Designing an antibody against a molybdopterin synthase sulfur carrier subunit

The target is the sulfur carrier subunit of molybdopterin synthase from an unclassified Planctomycetota bacterium.

Target sequence: MRLTVTLDVLLFAGVRQAAGSDRISLDVPEPVTIGSLRGALAERLPKVADLIQVAMFAIGTEYADDDTVVPAGSTVACIPPVSGG

The starting antibody Fv: VH: EVQLVESGGGVVQPGRSLRLSCAASEFSFRFSEMHWVRQAPGKGLEWVALIIPRRGPKYYADSVKGRFTISRDNSKNTLYLQMNSLRAEDTAVYYCARYEVIPGEYIQYMAVWGQGTTVTVSS VL: EIVMTQSPAFMSATPGDKVNISCKASQDIEKTLNWYQQKPGEAAIFIIQEASKLAPGISPRFSGSGYGTDFTLTINNIESEDAAYYFCLQEDVLSSTFGGGTKVEIK

Backbone model:
Amino acid sequence: MRLTVTLDVLLFAGVRQAAGSDRISLDVPEPVTIGSLRGALAERLPKVADLIQVAMFAIGTEYADDDTVVPAGSTVACIPPVSGG
Amino acid sequence: EVQLVESGGGVVQPGRSLRLSCAASEFSFRFSEMHWVRQAPGKGLEWVALIIPRRGPKYYADSVKGRFTISRDNSKNTLYLQMNSLRAEDTAVYYCARYEVIPGEYIQYMAVWGQGTTVTVSS
Amino acid sequence: EIVMTQSPAFMSATPGDKVNISCKASQDIEKTLNWYQQKPGEAAIFIIQEASKLAPGISPRFSGSGYGTDFTLTINNIESEDAAYYFCLQEDVLSSTFGGGTKVEIK
């Protein structure tokens, strides 16, 4: 059984609206990448899955590609495209 | 500093095609939502098209839909606008613009603009 | 479709003046309005986000206000370097709409 990590993801625009919160907690198997986090978020919020697939993700203040490993304790944000993406 | 340089403008007859390029000088290009905006002589700005960095959804103003195609090459940090079936009303200065997001501040805006390239469609 | 109406189309100001530029939306856009400055022969630059948030690096002489349909860009203590076209922009993923612009000259 793979170990999982609980991560909080900050949500904006249409993703925030769909979640009904400015953040969401996800359990993601290690190693946590932006790609696996994107997938977990899309599963949790299926009504906006298409928006999540095109959203940018940032670790702290830096954008990250899907293959980027998310360090423990990181702040992650899901940033959909312009105007409520 | 991010710089955007447009090129490919010129004088063409109606019905012809032009391809505009926008060269970006920053590594972050692949994360950037990119736009084309135009300004006809003596007129205001008109948004033309955008391309989203991930999986490439593209959106167009009704005035150009079906005639213009936006595209990007992330390996060359270059944005393109293919303009087909040009009309006199397409005469304008064409700007590329980078939409920027500051994640910690949640600030989203069309922050960086090029200096423009001129397209003249003479009848 | 949202129509953005700017006024005045043109104004003349003296250095030190306080200048107000109006932008009106044809329907309620809450605060989804940005302001841009375009100096002669130059690319446009971003100055105000969401009606009132000053962009990074922009002089605090610039401010914005408004909500719903009526918006104002204010330039306090205007300087000769502020001579430019000023545009409001309502942004939407599928389309964005600029106002017609306001040309500001400094005498």

The site spans a sheet face bearing Leu10, Met56, Ala77 and Ile79, loops around Phe12 and Tyr63, nearby helices, and the tail from Pro80 to Gly85. Numbering is sequential along each chain. Antibody residues are marked heavy or light; all others belong to the target.

Every structure and outcome here comes from computer prediction, with nothing measured at the bench. Each candidate is compared with the baseline, the best design so far.

Problem: The starting antibody has no reliable pose, so its contacts are unknown. Could heavy Pro103Ile in CDR-H3, with light Asp92His, boost affinity?

Solution: Yes, predicted binding improves, and this becomes the baseline. Heavy Ile103 settles against Phe12, Thr61, Ala77 and Ile79, while light His92 finds no lasting partner. A branched hydrocarbon plausibly suits this largely nonpolar patch, though the mutations are not tested separately.

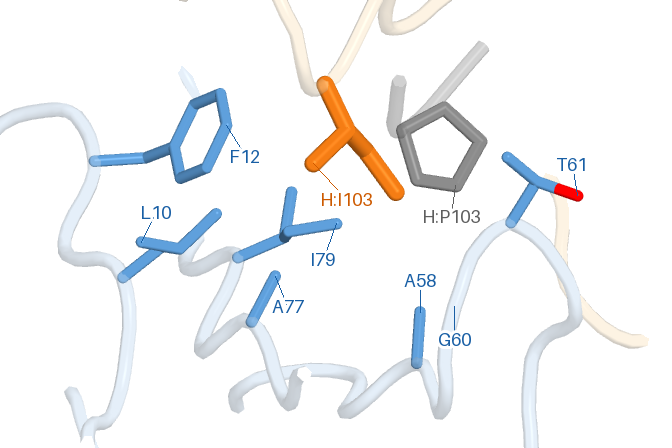
Heavy Pro103Ile near Phe12, Thr61, Ala77 and Ile79, with the old side chain gray, the new orange and target residues blue. These views use one predicted model apiece and draw its polar contacts as dashes; the text goes by what most predictions agree on, which may be fewer bonds.

Problem: Heavy Arg30 forms a salt bridge with Asp65, and heavy Phe31 rests on Met56, Tyr63 and Asp65. How do heavy Arg30Ser and Phe31Met look for binding?

Solution: Poor; predicted binding deteriorates, and the baseline stays. The model no longer places the antibody reliably. Losing the charge pair, the aromatic ring or both may be responsible.

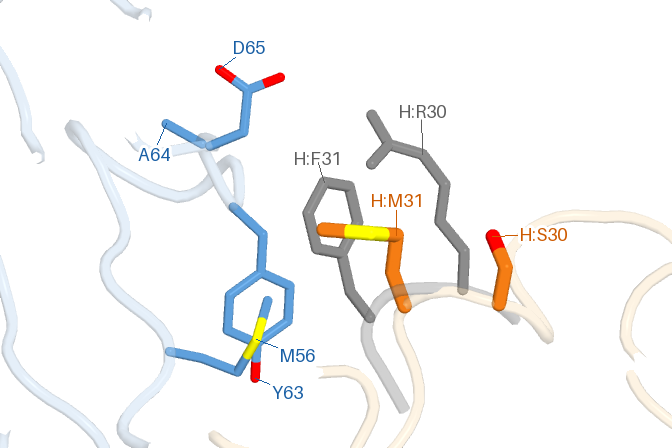
Heavy Arg30Ser and Phe31Met near Met56, Tyr63 and Asp65.

Problem: Heavy Arg54 pairs with Asp66, hydrogen-bonds to the Gln53 backbone, and lies against Val54 and the like-charged Arg38. Is the antibody a worse binder after heavy Arg54Phe?

Solution: Yes, it is predicted to bind worse and is set aside. No dependable pose remains. Phenylalanine can make neither polar link, which apparently outweighs any relief from charge repulsion.

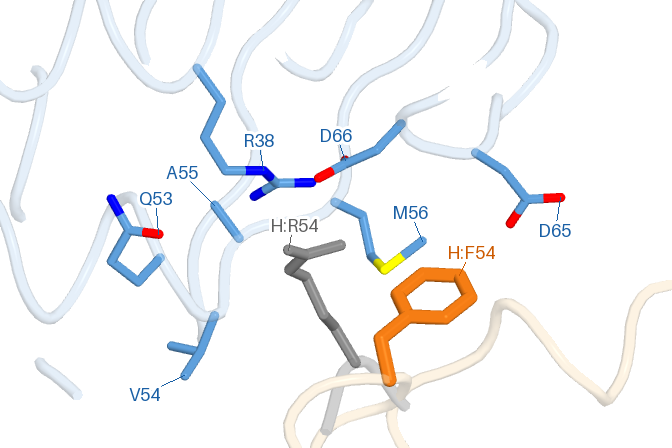
Heavy Arg54Phe, overlaid on the baseline pose, near Arg38, Gln53, Val54 and Asp66.

Problem: Heavy Tyr106 contacts Leu10, Phe12 and Asp22, hydrogen-bonding to the Asp22 backbone. What is the net effect of heavy Tyr106Phe?

Solution: A net gain in predicted binding, so the mutation is kept. The ring retains all three neighbors but loses its hydrogen bond, and heavy Gln108 loses one to the Pro80 backbone. The contacts do not explain the gain; perhaps the hydroxyl costs more to strip of water than its bond repays.

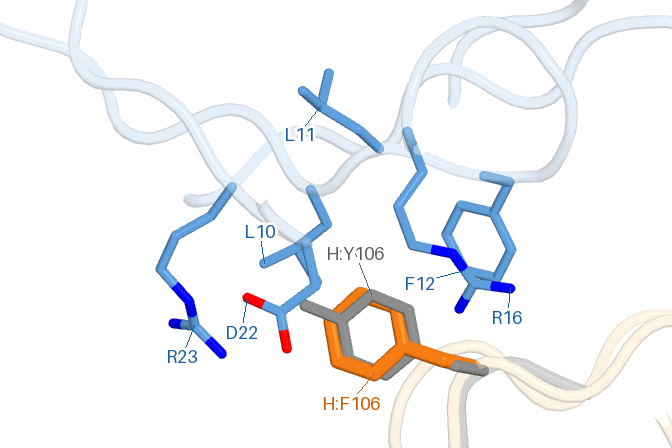
Heavy Tyr106Phe near Leu10, Phe12 and Asp22.

Problem: Heavy Pro57 grazes Val54, heavy Tyr99 meets Val82, and heavy Val101 covers Phe12 and Ile79. Do heavy Pro57Lys, Tyr99Phe and Val101Asn together help, hurt or change nothing?

Solution: They hurt predicted binding and are dropped. Heavy Phe99 keeps Val82, but heavy Lys57 and Asn101 have no stable contacts. The pose shifts toward Tyr63, and heavy Ile103 leaves Phe12 and Ile79. Polar asparagine on a nonpolar patch is one likely cause.

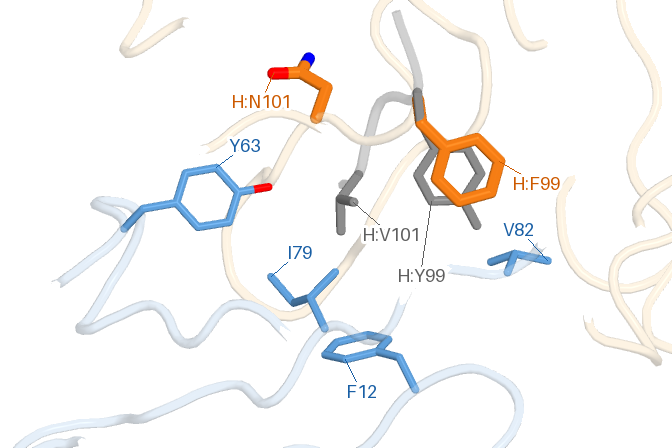
Heavy Val101Asn and Tyr99Phe near Phe12, Ile79 and Val82.

Problem: Light Thr32 only brushes Gln17, and light Leu94 leans on Ser83. Could light Thr32Asn and Leu94Gly strengthen binding?

Solution: Yes, they likely do, and both carry forward. Light Asn32 hydrogen-bonds to Gln17, light Gly94 makes a backbone-to-backbone bond with Ser83, and light Ser96 also bonds to Ser83. Heavy Arg54 gains Met56, and heavy Tyr59 gains Gly84. The longer amide probably reaches its partner better, while glycine may let the tail approach.

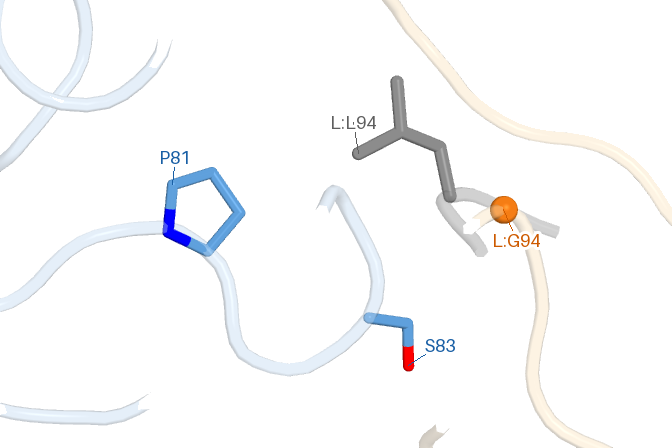
Light Leu94Gly near Pro81 and Ser83.

Problem: Heavy Ala111 has no regular target contact, light Glu91 sits against Val82, and light His92 skims Ser83. How do heavy Ala111Gly, light Glu91His and light His92Gly look?

Solution: Promising: predicted binding improves, giving a new baseline. Light His91 keeps Val82, and neither glycine holds a contact. Heavy Tyr59 loses Gly84 and heavy Ile103 loses Ala77, so the contacts offer little explanation. Removing a charge beside nonpolar Val82 may help.

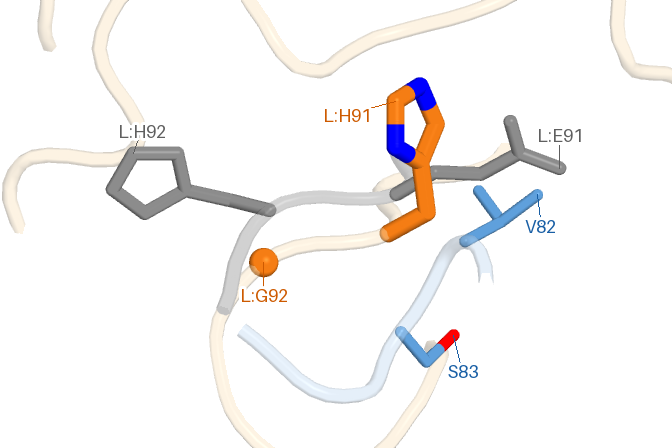
Light Glu91His and His92Gly near Val82 and Ser83.

Problem: Heavy Ile102 grazes Phe12, and light Ala55 makes no stable contact. Heavy Gln108 touches Phe12 and Val82 and, in this baseline, again bonds to the Pro80 backbone. Is binding worse after heavy Ile102Glu, heavy Gln108Glu and light Ala55Gly?

Solution: No, it is predicted to be better, and all three are adopted. Heavy Glu108 keeps Phe12 and now bonds to the Ala13 backbone, while the other two remain peripheral. Heavy Tyr59 gains Ser83 and Gly84 and heavy Ile103 regains Ala77, although contacts with Pro81 and Arg16 are lost elsewhere. A carboxylate accepts backbone hydrogen bonds well, which may contribute.

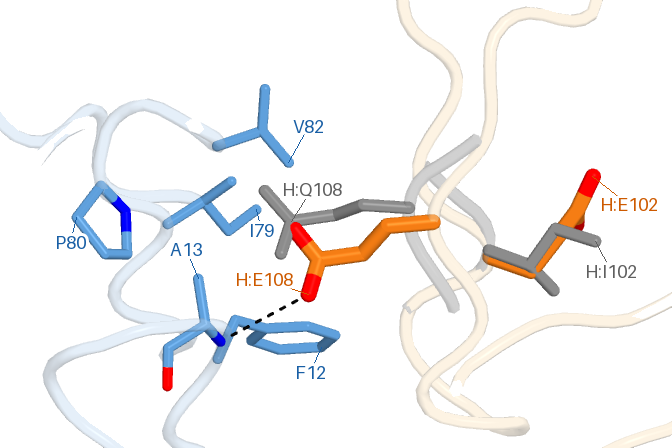
Heavy Gln108Glu and Ile102Glu near Phe12, Ala13, Pro80 and Val82.

Problem: Heavy Tyr59 lies along Ser83 and Gly84, and heavy Phe106 against Leu10, Phe12 and Asp22. What is the net effect of heavy Tyr59Leu and Phe106Thr?

Solution: A large predicted loss, so the baseline stands. Heavy Leu59 loses Gly84, and heavy Thr106 loses Leu10. New links to Arg16, a backbone hydrogen bond from heavy Thr106 and a salt bridge from heavy Glu108, seem unable to replace the surface the two rings cover.

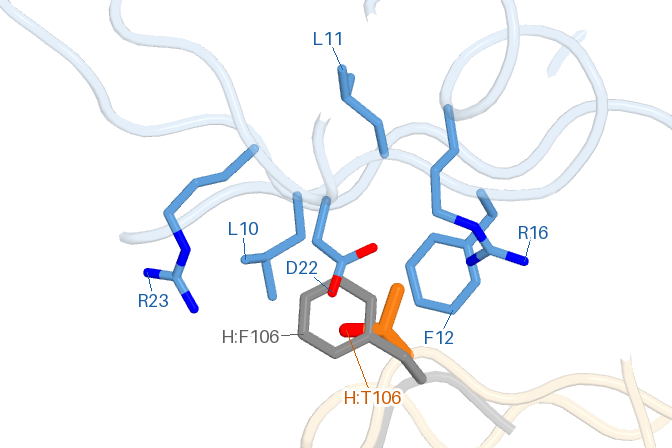
Heavy Phe106Thr near Leu10, Phe12, Arg16 and Asp22.

Problem: Heavy Glu33 and Tyr99 both touch Val82, the glutamate bonding to its backbone, and light Glu50 pairs with Arg16. How do heavy Glu33Pro, heavy Tyr99Glu and light Glu50Gln rate?

Solution: They hurt predicted binding badly and are discarded. The antibody shifts, with heavy Pro33 on Met56 and Tyr63, heavy Glu99 just reaching Tyr63, and light Gln50 unpartnered. Giving up the hold on Val82 and a salt bridge together probably unseats it.

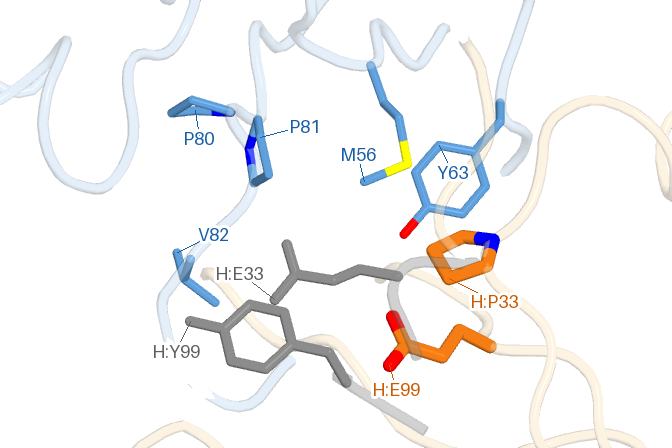
Heavy Glu33Pro and Tyr99Glu near Met56, Tyr63 and Val82.

Problem: Heavy Arg54 links to Asp66 and Gln53, heavy Glu108 to Ala13, and light Asn32 to Gln17. Could heavy Arg54Ser, heavy Glu108Tyr and light Asn32Ala boost affinity?

Solution: No, they likely reduce it sharply, and none is kept. Heavy Ser54 and light Ala32 lose touch with the target, while heavy Tyr108 rests on Phe12 and Val82. Light Gly94 gains a backbone bond to Gly84, apparently too little to offset the lost polar links.

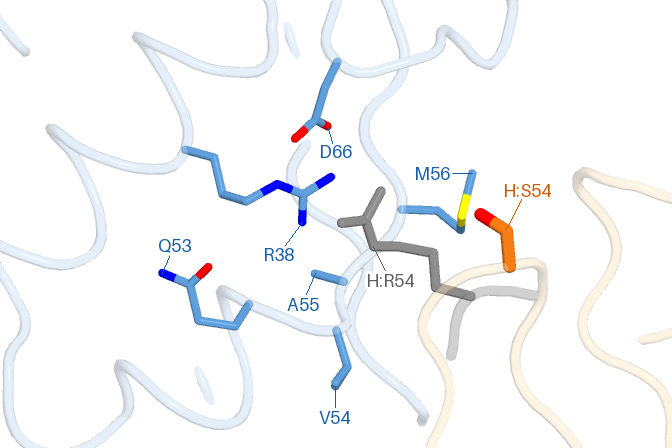
Heavy Arg54Ser near Arg38, Gln53, Met56 and Asp66.

Problem: Heavy Glu108 touches Phe12 and bonds to Ala13, and light His91 meets Val82. How do heavy Glu108Trp and light His91Val look?

Solution: Poor; predicted binding falls, leaving the baseline in place. Heavy Trp108 spreads over Phe12, Ala13 and Arg16, and light Val91 keeps Val82. As with tyrosine at heavy 108, added bulk may not make up for the backbone hydrogen bond.

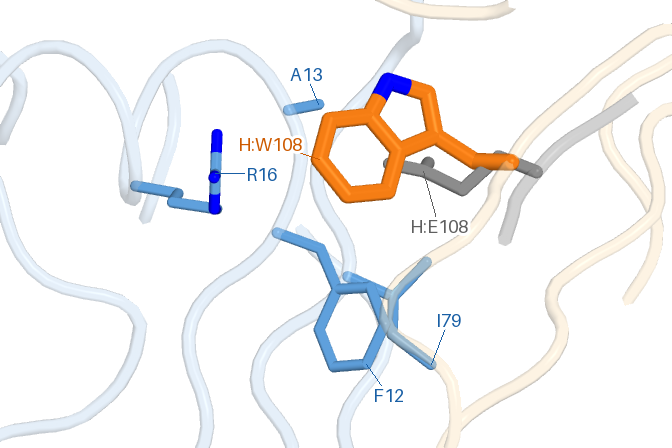
Heavy Glu108Trp near Phe12, Ala13 and Arg16.

Problem: Heavy Arg30 pairs with Asp65, and light Gly92 lightly touches Val82, Gly84 and Gly85. Is binding worse after heavy Arg30His and light Gly92Arg?

Solution: Yes, the model expects weaker binding, so the candidate is dropped. Light Arg92 gains a hydrogen bond to Gln17, but heavy His30 holds nothing. Shorter and mostly uncharged, histidine is probably no better than serine at replacing the salt bridge.

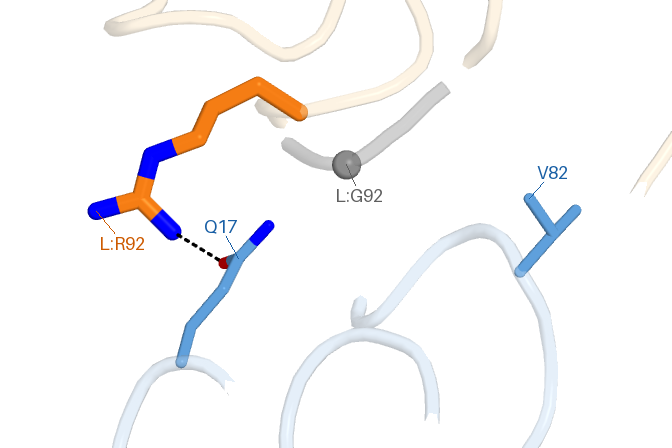
Light Gly92Arg near Gln17 and Val82.

Problem: Heavy Leu50 and light Gly92 skim the tail, while heavy Ile103 covers Phe12, Thr61, Ala77 and Ile79. What is the net effect of heavy Leu50Ile, heavy Ile103Asp and light Gly92Leu?

Solution: A large loss in predicted binding, and the baseline holds. No trustworthy pose emerges. Putting a carboxylate on the nonpolar patch is the likeliest cause, though the other mutations may contribute.

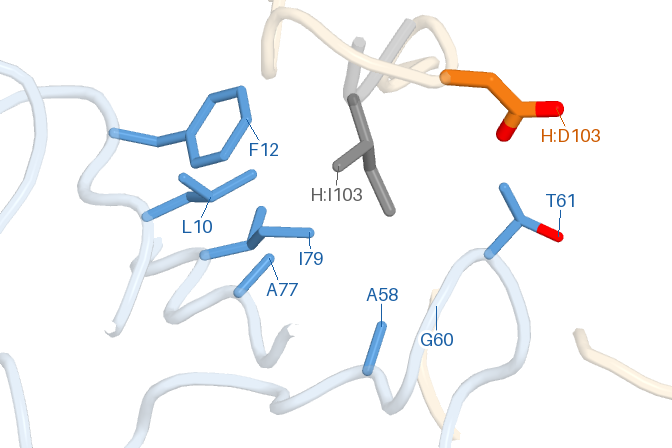
Heavy Ile103Asp, overlaid on the baseline pose, near Phe12, Thr61, Ala77 and Ile79.

Problem: Heavy Gly56 just reaches Val54. Does heavy Gly56Leu help, hurt or change nothing?

Solution: It hurts predicted binding and is not kept. The leucine finds no lasting partner. Heavy Phe31 gains Ala64 and heavy Pro57 gains Val54, but heavy Arg54 loses Met56. Glycine may permit a loop shape that leucine strains.

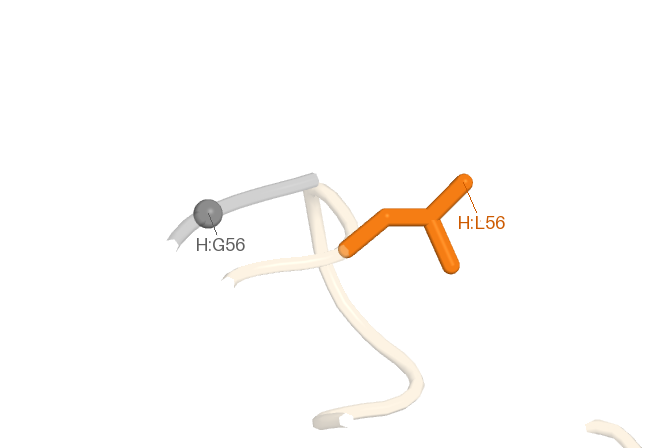
Heavy Gly56Leu, with the baseline overlaid on the candidate's pose and no target residue near enough to draw.

Problem: Heavy Ile103 and Phe106 both touch Phe12, and light Asn32 bonds to Gln17. Could the reversions heavy Ile103Pro, heavy Phe106Tyr and light Asn32Thr boost affinity?

Solution: No, they likely weaken it greatly, and the baseline remains. Heavy Pro103 keeps Phe12 and Ala77 but misses Thr61 and Ile79, and light Thr32 only grazes Gln17. Heavy Tyr106 regains its Asp22 bond. Thinner packing and the lost Gln17 bond plausibly contribute.

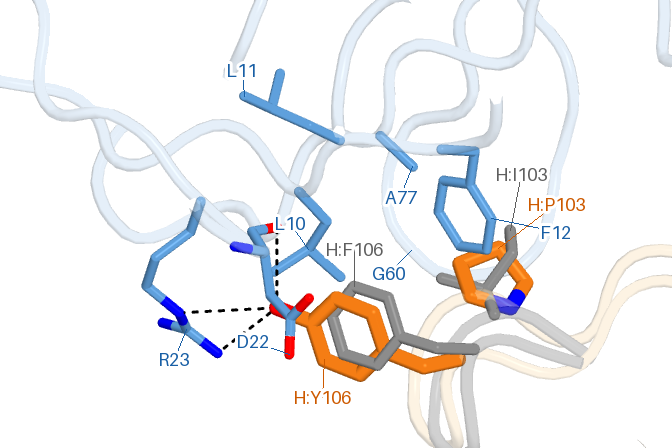
Heavy Ile103Pro and Phe106Tyr near Leu10, Phe12, Asp22 and Ala77.

The best design carries heavy Ile102Glu, Pro103Ile, Tyr106Phe, Gln108Glu and Ala111Gly, with light Thr32Asn, Ala55Gly, Glu91His, Asp92Gly and Leu94Gly. It has a confidently modelled interface and far better predicted binding than the start.

Its sequence: VH: EVQLVESGGGVVQPGRSLRLSCAASEFSFRFSEMHWVRQAPGKGLEWVALIIPRRGPKYYADSVKGRFTISRDNSKNTLYLQMNSLRAEDTAVYYCARYEVEIGEFIEYMGVWGQGTTVTVSS VL: EIVMTQSPAFMSATPGDKVNISCKASQDIEKNLNWYQQKPGEAAIFIIQEASKLGPGISPRFSGSGYGTDFTLTINNIESEDAAYYFCLQHGVGSSTFGGGTKVEIK

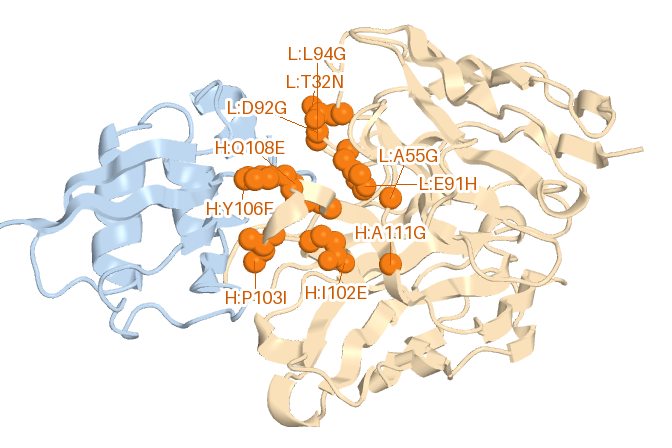
The final complex, with the target pale blue, the antibody pale orange and side chains that differ from the start as orange spheres.

The predictions favor nonpolar cover over Leu10, Phe12, Ala77 and Ile79, supplied by heavy Val101, Ile103 and Phe106. They also favor rings at heavy 31 against Met56 and Tyr63, and at heavy 59, heavy 99 and light 91 along the tail.

Around this core, the favored polar partners are heavy Arg30 for Asp65, heavy Arg54 for Asp66, light Glu50 for Arg16 and light Asn32 for Gln17. Heavy Glu33 and Glu108 bond to the target backbone, light Ser96 holds Ser83, and glycine appears to suit heavy 56 and light 92 and 94.

The predictions argue against polar side chains on the nonpolar patch, removing the arginines that pair with aspartates, and trading the hydrogen bond at heavy 108 for bulk. Only the mutations at heavy 54, 56 and 106 are tested alone, so the other preferences are inferred from combinations.